Reshaping a nanobody against a 4-vinyl reductase

The target is the 4-vinyl reductase 4VR from Methanotorris formicicus, or possibly one domain of it: MSYIAIKKIKEKGSEITLYEIGYEFGKFLKPKNIRELKTFFRKNNLGILEIESRKPFILKVRECAMCGGLEINEPICYFDAGLLAGALECILNKTVVVDEIKCMGQGYDACYFKIGVVNNNPTISEY

The starting binder is this nanobody: EVQLVESGGGLVQAGGSLRLSCVASGISFSGFARAWYRQPPGNERDWVATIYHGRTYYADSVKGRFTVSRDNAKNTLYLQMNSLEPEDTATYYCWDFRNSIWGQGTLVTVSS

The predicted pose of the binder on its target:
């Protein structure tokens, strides 16, 4: 992914739009478990999805396609975060928020995503 | 140092309204999930509302009465509470998901 494209996305506040697009895509995938989601990442060259920690719940993506080769000071993988949120909602049957806490574009060895379950009634959500 | 400071609590009669604020400092304000929780006297802390990106989420007990919103320029989270009921009496806490940090709380008392 181009550094210029990512910079323009942030300048227009479009990180929210990328997260939402990823979220709808993850919901569309309807994976049954994390294994299916790992296979999807590998098959589509999105990177290598792994569980980093269960408490706190952190997923990591090695060889992330979205931010590889960038030099930035903050996490920028908004589409991946949204994709994980939408997919995990299908797996967990719970509303999920996903926040990227470390990014390969910052110089880390992978992208790290913190997973949180929103304590709500999904039928009342105001999407 | 990351801090969250709630304000706007007070005494209000049933049917009334209050607006709570939570000002964050020491963190950038875009893209983070922020939430309101409340702790009724003698009870556990309960989830109230969350805002994350363009989405808002509400507990069943407050839906239609409470509105969570956010002003990123001011790094401030709001909770507009309408049609307050005595069971809404609690200390209200702001929560930041990324940093796992609570505010100190602001007391809301709803009298009959």
């Amino acid at each position: 992914m181009s550094y210029i494209a990512i910079k323009k996305i942030k300048e227009k506040g479009s990180e929210i739009t990328l997260y939402e697009i990823g979220y709808e895509f993850g919901k569309f995938l309807k994976p049954k478990n994390i294994r299916e989601l790992k296979t999807f990442f590998r098959k589509n060259n999105l990177g290598i999805l792994e569980i980093e920690s269960r408490k706190p719940f952190i997923l990591k993506v090695r060889e992330c396609a979205m931010c590889g080769g960038l030099e930035i000071n903050e996490p920028i993988c908004y589409f991946d975060a949204g994709l994980l949120a939408g997919a995990l909602e299908c797996i967990l049957n719970k509303t999920v928020v996903v926040d990227e806490i470390k990014c390969m574009g910052q110089g880390y060895d992978a992208c790290y995503f913190k997973i949180g379950v929103v304590n709500n009634n999904p039928t009342i959500s105001e999407y | 140092e990351v801090q969250l400071v709630e304000s706007g609590g007070g005494l209000v009669q049933a049917g009334g309204s209050l607006r709570l604020s939570c000002v964050a400092s020491g963190i950038s304000f875009s893209g983070f999930a922020r939430a309101w929780y409340r702790q009724p006297p003698g009870n556990e802390r309960d989830w109230v509302a969350t805002i994350y990106h363009g989405r808002t989420y509400y507990a069943d007990s407050v839906k239609g009465r409470f509105t969570v919103s956010r002003d990123n320029a001011k790094n401030t989270l709001y909770l507009q509470m309408n049609s307050l009921e005595p069971e809404d009496t609690a200390t209200y806490y702001c929560w930041d998901f990324r940093n796992s940090i609570w505010g100190q709380g602001t007391l809301v008392t709803v009298s009959s």

The site spans a helix and neighboring strands. The binder's CDR2 loop lies against the target's Tyr19, Glu20 and Tyr23, while CDR3 reaches the target's Val97, Asp99 and Lys114. Numbering runs sequentially along each chain rather than following an antibody scheme, and all mutations are in the binder. Every structure and outcome here is a model's prediction, untested in the lab.

What happens on changing histidine 53 to lysine and phenylalanine 97 to glutamine? Predicted affinity is about the same, so the starting design stays. In CDR2, lysine rests on the target's Ile16 and Tyr19 as histidine did. In CDR3, glutamine covers less surface than phenylalanine but still hydrogen bonds to the target's Lys114 backbone, suggesting the ring is not essential.

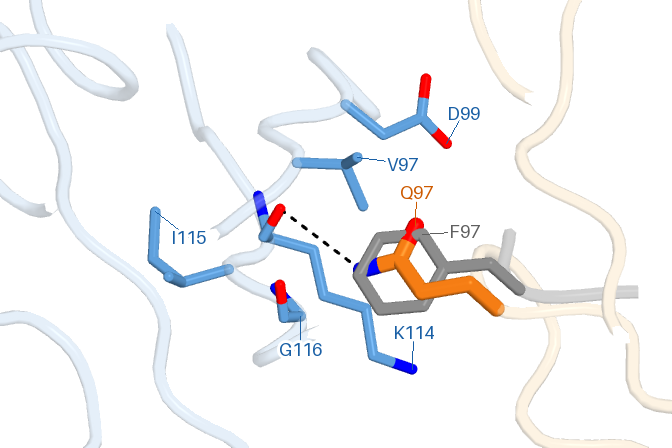
Phenylalanine 97 to glutamine near the target's Val97, Asp99 and Lys114, with the old side chain gray, the new one orange and target residues blue. Dashes in these pictures mark polar contacts in a single prediction; some don't hold up in repeat predictions, and the text doesn't count them.

How about alanine 33 to glutamine with phenylalanine 97 to valine? The predicted loss is large, and the variant cannot be placed reliably. Ala33, in CDR1, grazed the target's Val97 and Phe97 lay against it, so the pair may crowd one side of that residue while uncovering the other.

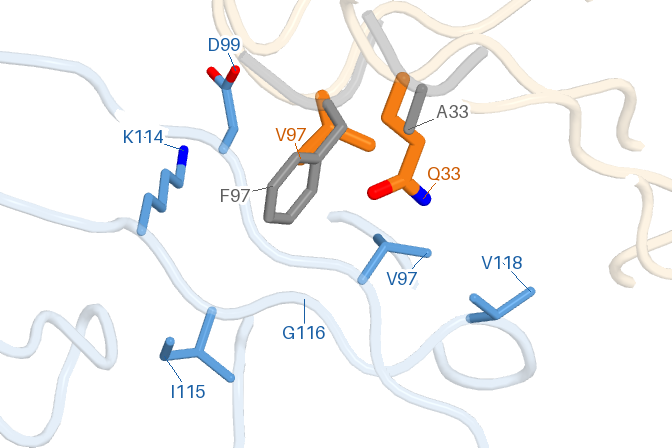
Phenylalanine 97 to valine and alanine 33 to glutamine near the target's Val97 and Lys114.

What of histidine 53 to asparagine, arginine 55 to glutamine and arginine 98 to tryptophan? This variant comes out far behind in the prediction, with no dependable binding geometry. Arg55 paired with the target's Glu20 and Arg98 with its Asp99, and neutral replacements cannot supply either salt bridge.

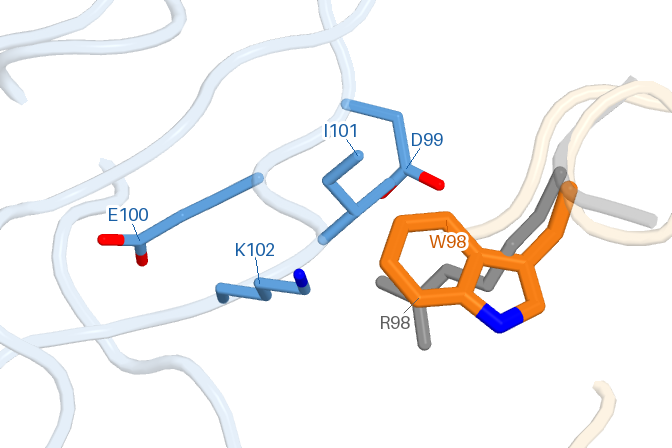
Arginine 98 to tryptophan, laid onto the earlier pose, near the target's Asp99 and Ile101.

Can CDR3 take phenylalanine 97 to tyrosine, arginine 98 to serine and serine 100 to phenylalanine? Predicted affinity is much lower, and the complex is uncertain. The mutations remove the salt bridge to the target's Asp99 and the serine hydroxyl that bonded to its Lys114, though no single one can be blamed.

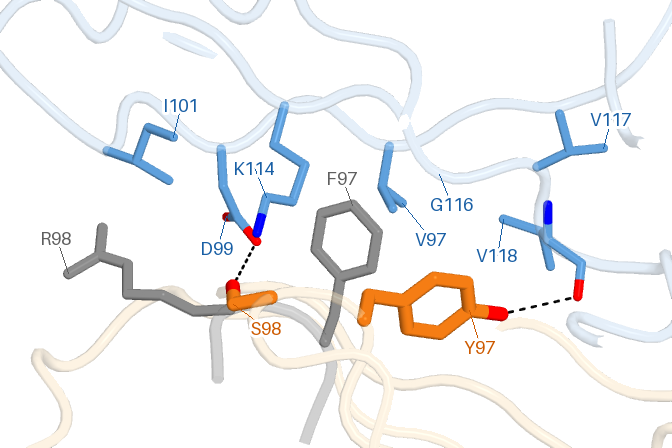
Phenylalanine 97 to tyrosine and arginine 98 to serine near the target's Asp99 and Lys114.

What follows from tyrosine 52 to asparagine and serine 100 to aspartate? The variant is expected to be a stronger binder and becomes the current lead. Tyr52 lay across the target's Tyr19, Val97 and Val98; the smaller asparagine hydrogen bonds to Tyr19 and still touches Val97. Asp100 only brushes the target's Lys114. The binder shifts, letting its His53 bond to the target's Glu15 and Val98 backbone, and its Arg70 pair with Glu15. The gain may come from this reseating.

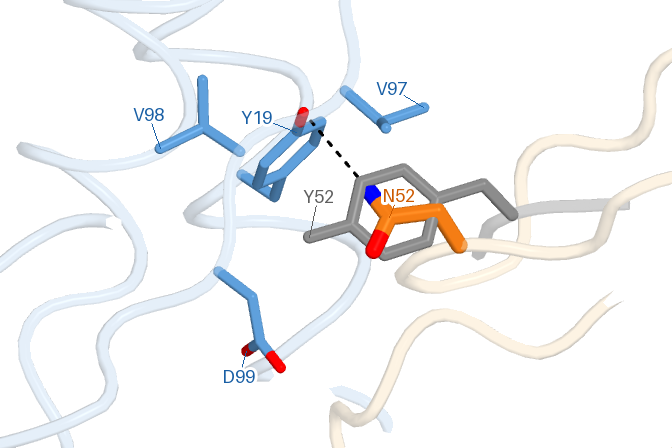
Tyrosine 52 to asparagine near the target's Tyr19, Val97 and Val98.

How does the current lead respond to serine 30 to arginine, phenylalanine 32 to isoleucine and phenylalanine 97 to valine? It underperforms badly in silico. In CDR1, Arg30 gains a salt bridge to the target's Glu15, while position 32 stays marginal. But valine keeps little of the packing of the binder's Phe97, and its His53 loses both hydrogen bonds. The new charge pair apparently cannot compensate.

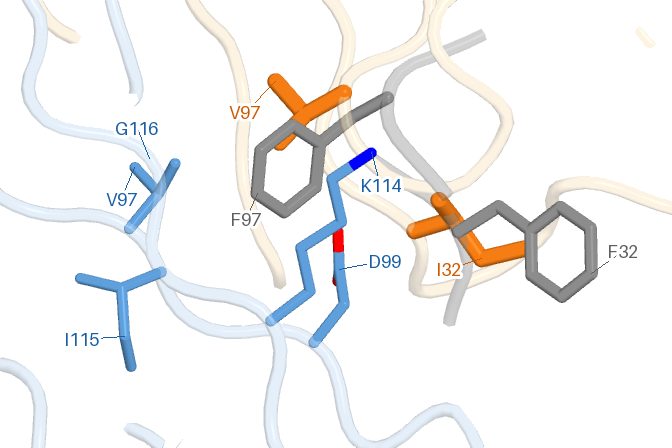
Phenylalanine 97 to valine and phenylalanine 32 to isoleucine near the target's Val97 and Asp99.

And phenylalanine 29 to lysine with phenylalanine 97 to lysine? The result is a large predicted loss, with no clear placement. Phe29, in CDR1, rested on the target's Pro75. Both packing rings become charged chains, and the one at 97 may be repelled by the target's Lys114.

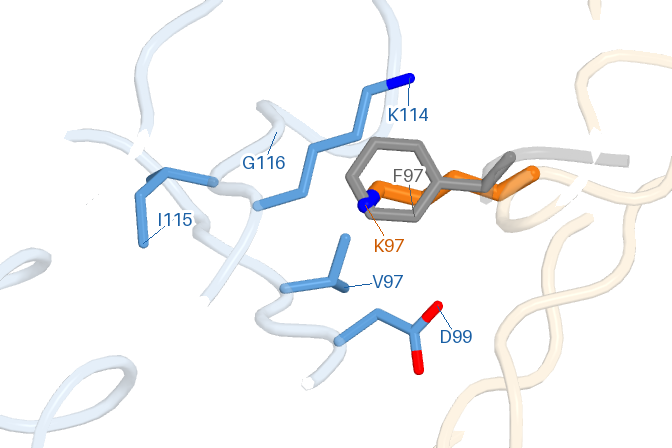
Phenylalanine 97 to lysine near the target's Val97, Asp99 and Lys114.

What about glycine 31 to leucine, asparagine 52 to arginine and arginine 55 to valine? A much weaker binder is expected, and its position is unresolved. Two side chains grow, one replacing the amide that bonded to the target's Tyr19, while valine gives up the salt bridge to its Glu20. Crowding and lost polar contacts could both contribute.

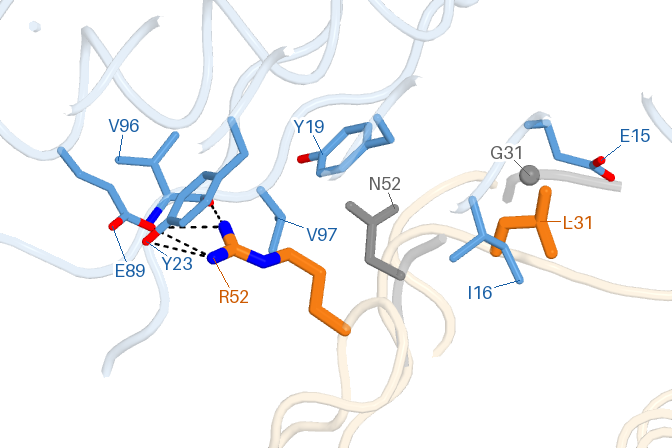
Asparagine 52 to arginine and glycine 31 to leucine near the target's Glu15, Tyr19 and Val97.

Where do serine 28 to threonine, glycine 54 to serine and tyrosine 57 to arginine take the design? It comes out behind in the prediction. Position 28 loses a faint contact, while Ser54 adds hydrogen bonds to the target's Glu20. Arg57, in CDR2, bonds to the target's Thr95 but leaves its Val97 and Val118. The binder moves and its His53 loses its hydrogen bonds, so the new bonds seem to displace existing ones.

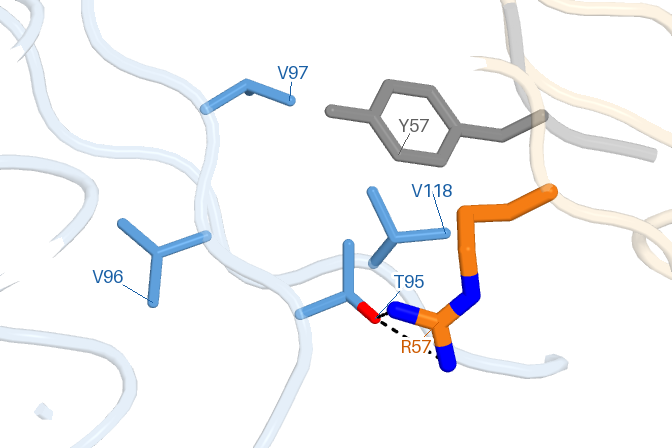
Tyrosine 57 to arginine near the target's Thr95, Val97 and Val118.

What comes of histidine 53 to tyrosine, tyrosine 57 to methionine and tryptophan 95 to phenylalanine? Predicted affinity is higher, making this the current lead. Tyr53 lets go of the target's Glu15, sits against its Tyr19, Tyr78 and Asp99, and bonds to its Glu100 backbone. Tyrosine suits a spot offering both aromatic neighbors and a polar partner. Met57 retains only the target's Thr95. In CDR3, Phe95 meets the target's Pro122 and Thr123, where tryptophan had no lasting contact. As the binder resettles, its framework Tyr37 engages the target's Asn119 and Asn120. The mutations share the credit.

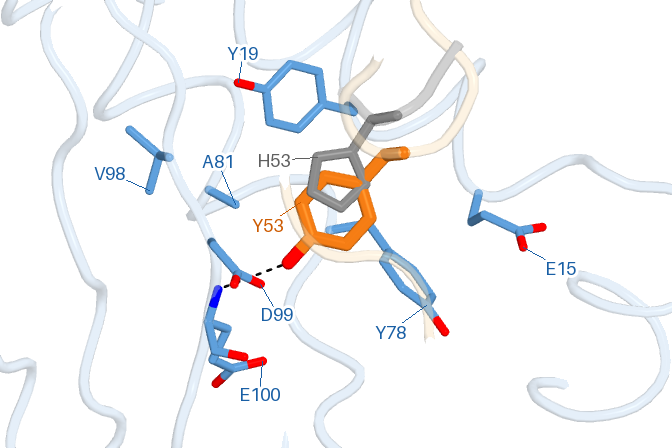
Histidine 53 to tyrosine near the target's Tyr19, Tyr78 and Asp99.

How do tyrosine 53 to phenylalanine, methionine 57 to tyrosine and arginine 98 to lysine fare? The variant underperforms in silico. Lacking a hydroxyl, Phe53 loses the bond to the target's Glu100 and moves toward its Glu15 and Ile16. Lys98 keeps the charge but not the salt bridge to the target's Asp99. Tyr57 regains the target's Val118, apparently too little to offset these losses.

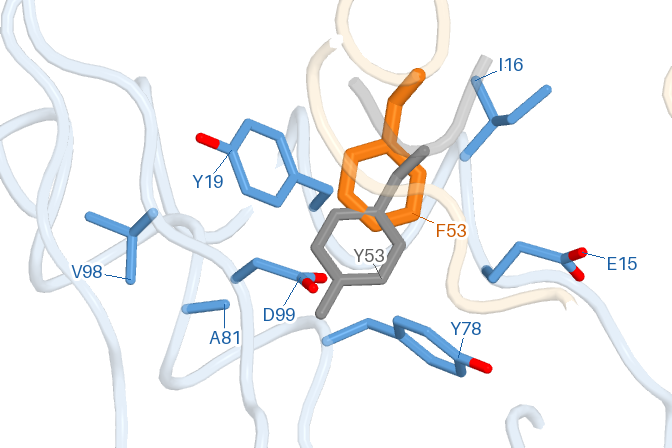
Tyrosine 53 to phenylalanine near the target's Ile16, Tyr19 and Tyr78.

What if the mutations are tyrosine 53 to aspartate and phenylalanine 95 to valine? Predicted affinity falls sharply, and no convincing complex emerges. The rings that met the target's Tyr19, Tyr78 and Pro122 are gone, and aspartate may be unwelcome near the target's acidic Asp99.

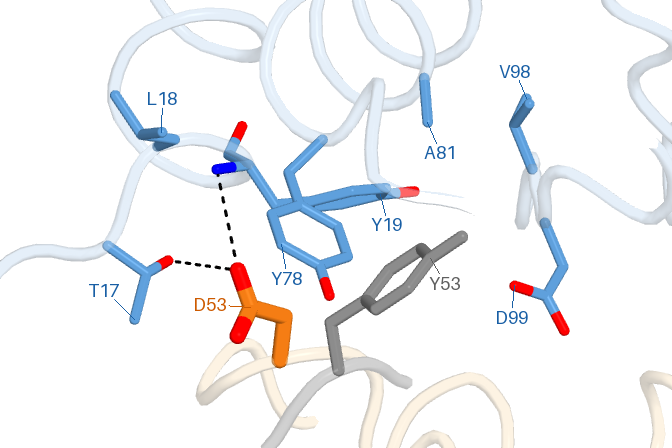
Tyrosine 53 to aspartate near the target's Tyr19, Tyr78 and Asp99.

And glycine 54 to valine, arginine 55 to tyrosine and phenylalanine 95 to leucine? This variant lands far behind in the prediction. Val54 and Tyr55 both touch the target's Tyr19, but the arginine's contact with its Tyr23 disappears. Leu95 fails to hold the target's Pro122 and Thr123, and the binder's Tyr37 releases the target's Asn119, suggesting a looser grip on that tail.

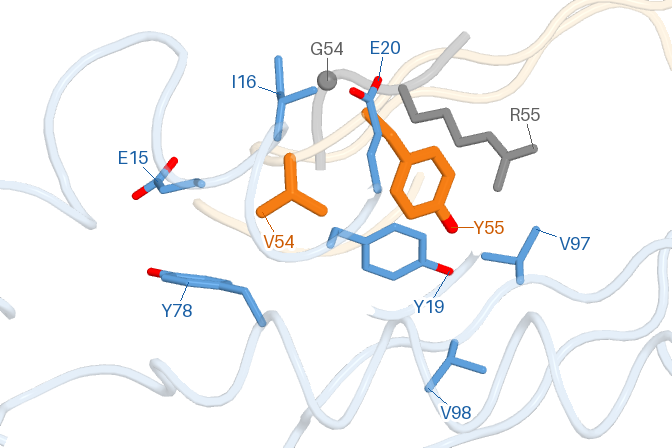
Arginine 55 to tyrosine and glycine 54 to valine near the target's Tyr19 and Glu20.

What do tyrosine 53 to leucine and phenylalanine 97 to aspartate do? They bring a large predicted loss and an unreliable placement. Leucine offers neither ring nor hydroxyl. Aspartate puts a charge where phenylalanine touched the target's Val97, Val118 and Pro122, probably a poor match for that nonpolar patch.

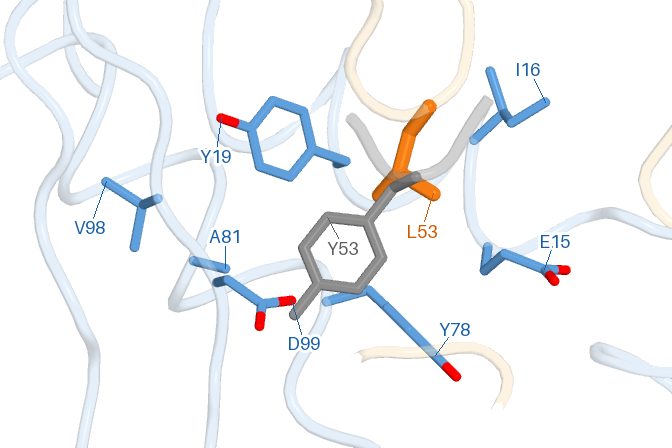
Tyrosine 53 to leucine near the target's Tyr19, Tyr78 and Ala81.

How about glycine 31 to serine, phenylalanine 32 to glutamate and aspartate 100 to asparagine? The variant outperforms in silico and takes over as the current lead. Ser31 bonds to the target's Asp99 and Glu100 backbone, where glycine had no side chain to offer. Position 32 remains peripheral. Asn100 trades a salt bridge with the target's Lys114 for contact with its Thr123, while the binder's Arg55 gains one with the target's Glu89. The benefit may be spread across these changes.

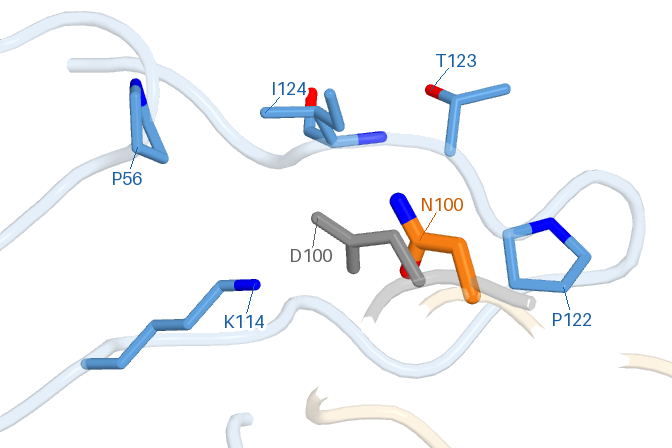
Aspartate 100 to asparagine near the target's Lys114, Thr123 and Ile124.

What happens with tyrosine 53 to lysine, arginine 55 to asparagine and arginine 98 to serine? Predicted affinity is far lower, with no trustworthy geometry. The salt bridges to the target's Glu89 and Asp99 go, along with the ring against its Tyr19 and Tyr78. Lysine at 53 was tolerated earlier, in a different pose, so the arginines may matter more.

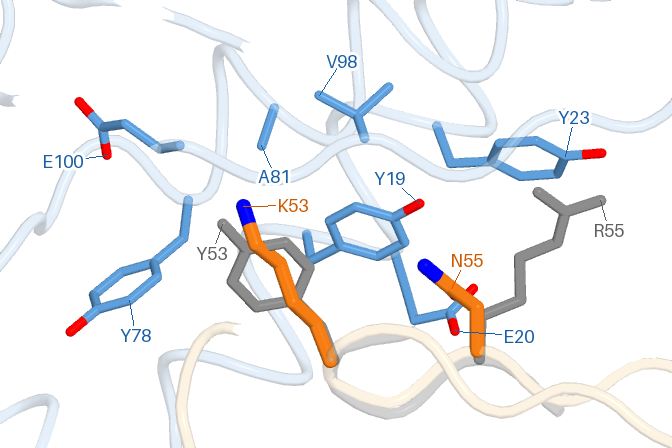
Arginine 55 to asparagine and tyrosine 53 to lysine, laid onto the earlier pose, near the target's Tyr19, Tyr23 and Tyr78.

What of tyrosine 53 to asparagine with arginine 98 to leucine? This is expected to be a much weaker binder. Asn53 keeps the target's Tyr19 but no longer reaches its Tyr78 or Ala81. Leu98 preserves contact with the target's Ile101 and Lys114 backbone but cannot pair with its Asp99. Lost reach and lost charge are both plausible causes.

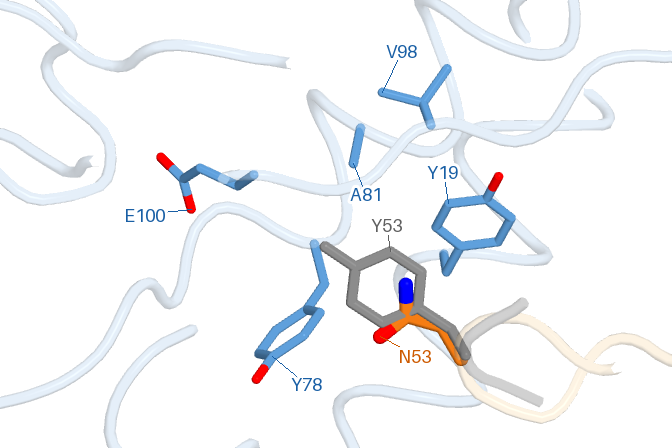
Tyrosine 53 to asparagine near the target's Tyr19, Tyr78 and Ala81.

How do serine 30 to asparagine and asparagine 99 to threonine play out? They give a predicted gain and are carried into the current lead. Position 30 stays clear of the target, and Thr99 only skims its Lys114, so direct contacts do not explain the result. Nearby, the binder's Glu32 gains a backbone bond to the target's Asp99 as its Ser31 loses a bond there, and its Asn100 reaches the target's Ile124.

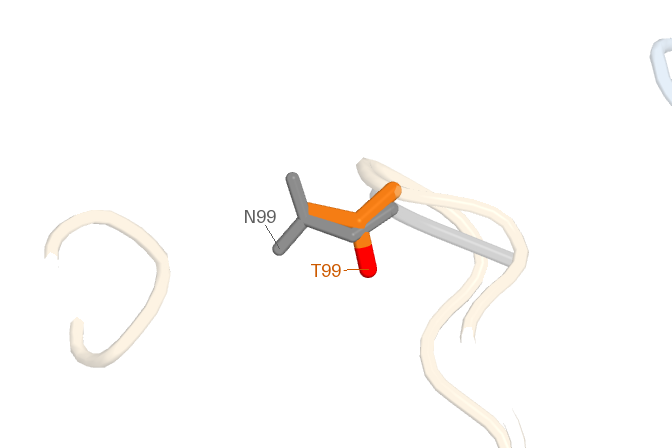
Asparagine 99 to threonine, with no target residue close enough to be drawn.

And alanine 33 to leucine, asparagine 52 to phenylalanine and tyrosine 53 to phenylalanine? The variant comes out well behind in the prediction, by a large margin. Leu33 still touches the target's Val97 and both rings meet its Tyr19, but the hydrogen bonds to its Tyr19, Val98 and Glu100 vanish. Nonpolar bulk seems a poor substitute for them.

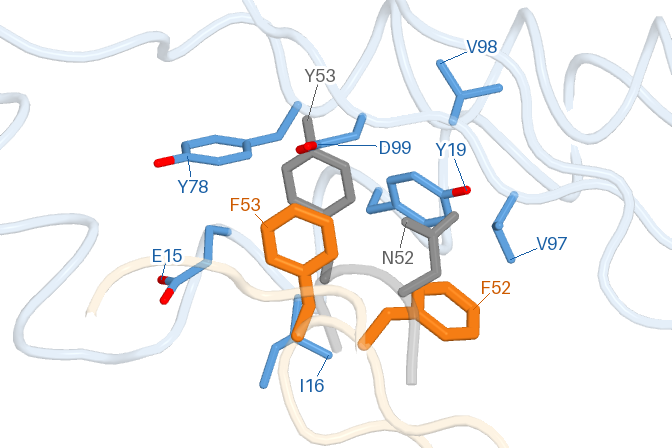
Tyrosine 53 to phenylalanine and asparagine 52 to phenylalanine near the target's Tyr19, Val97 and Val98.

The best design overall is the variant that introduced Asn30 and Thr99. It also carries Ser31, Glu32, Asn52, Tyr53, Met57, Phe95 and Asn100, and is predicted to bind far more strongly than the start, with a confidently modelled interface: EVQLVESGGGLVQAGGSLRLSCVASGISFNSEARAWYRQPPGNERDWVATINYGRTMYADSVKGRFTVSRDNAKNTLYLQMNSLEPEDTATYYCFDFRTNIWGQGTLVTVSS

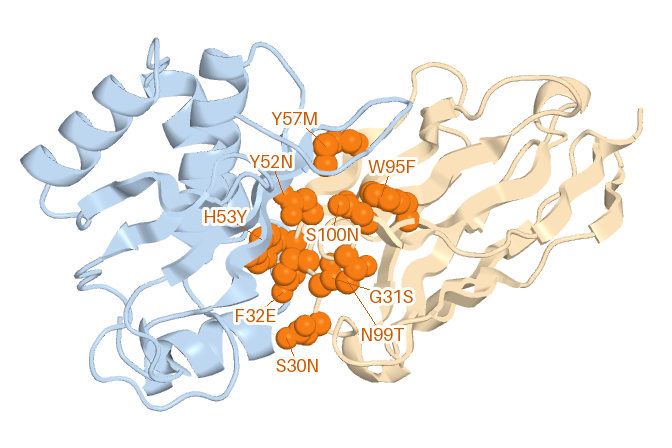
The final complex, with the target pale blue, the binder pale orange and side chains that differ from the start as orange spheres.

Since mutations always came in groups, preferences at single positions are inferences. The predictions favor a compact hydrogen-bonding residue at binder position 52, facing the target's Tyr19 and Val98, and tyrosine at 53, against its Tyr19, Tyr78 and Ala81. They favor arginines at 55 and 98 to meet the target's Glu89 and Asp99.

Over the target's Val97 and Val118, the predictions favor the binder's small Ala33 and its Phe97, although glutamine at 97 was tolerated in the starting design. Along the target's tail, from Asn119 to Ile124, they favor the binder's Phe95 and Asn100, supported by framework Tyr37, Trp47 and Trp102. They argue against replacing either arginine, enlarging 33, putting valine or a charge at 97, and trading the polar groups at 52 and 53 for purely nonpolar ones.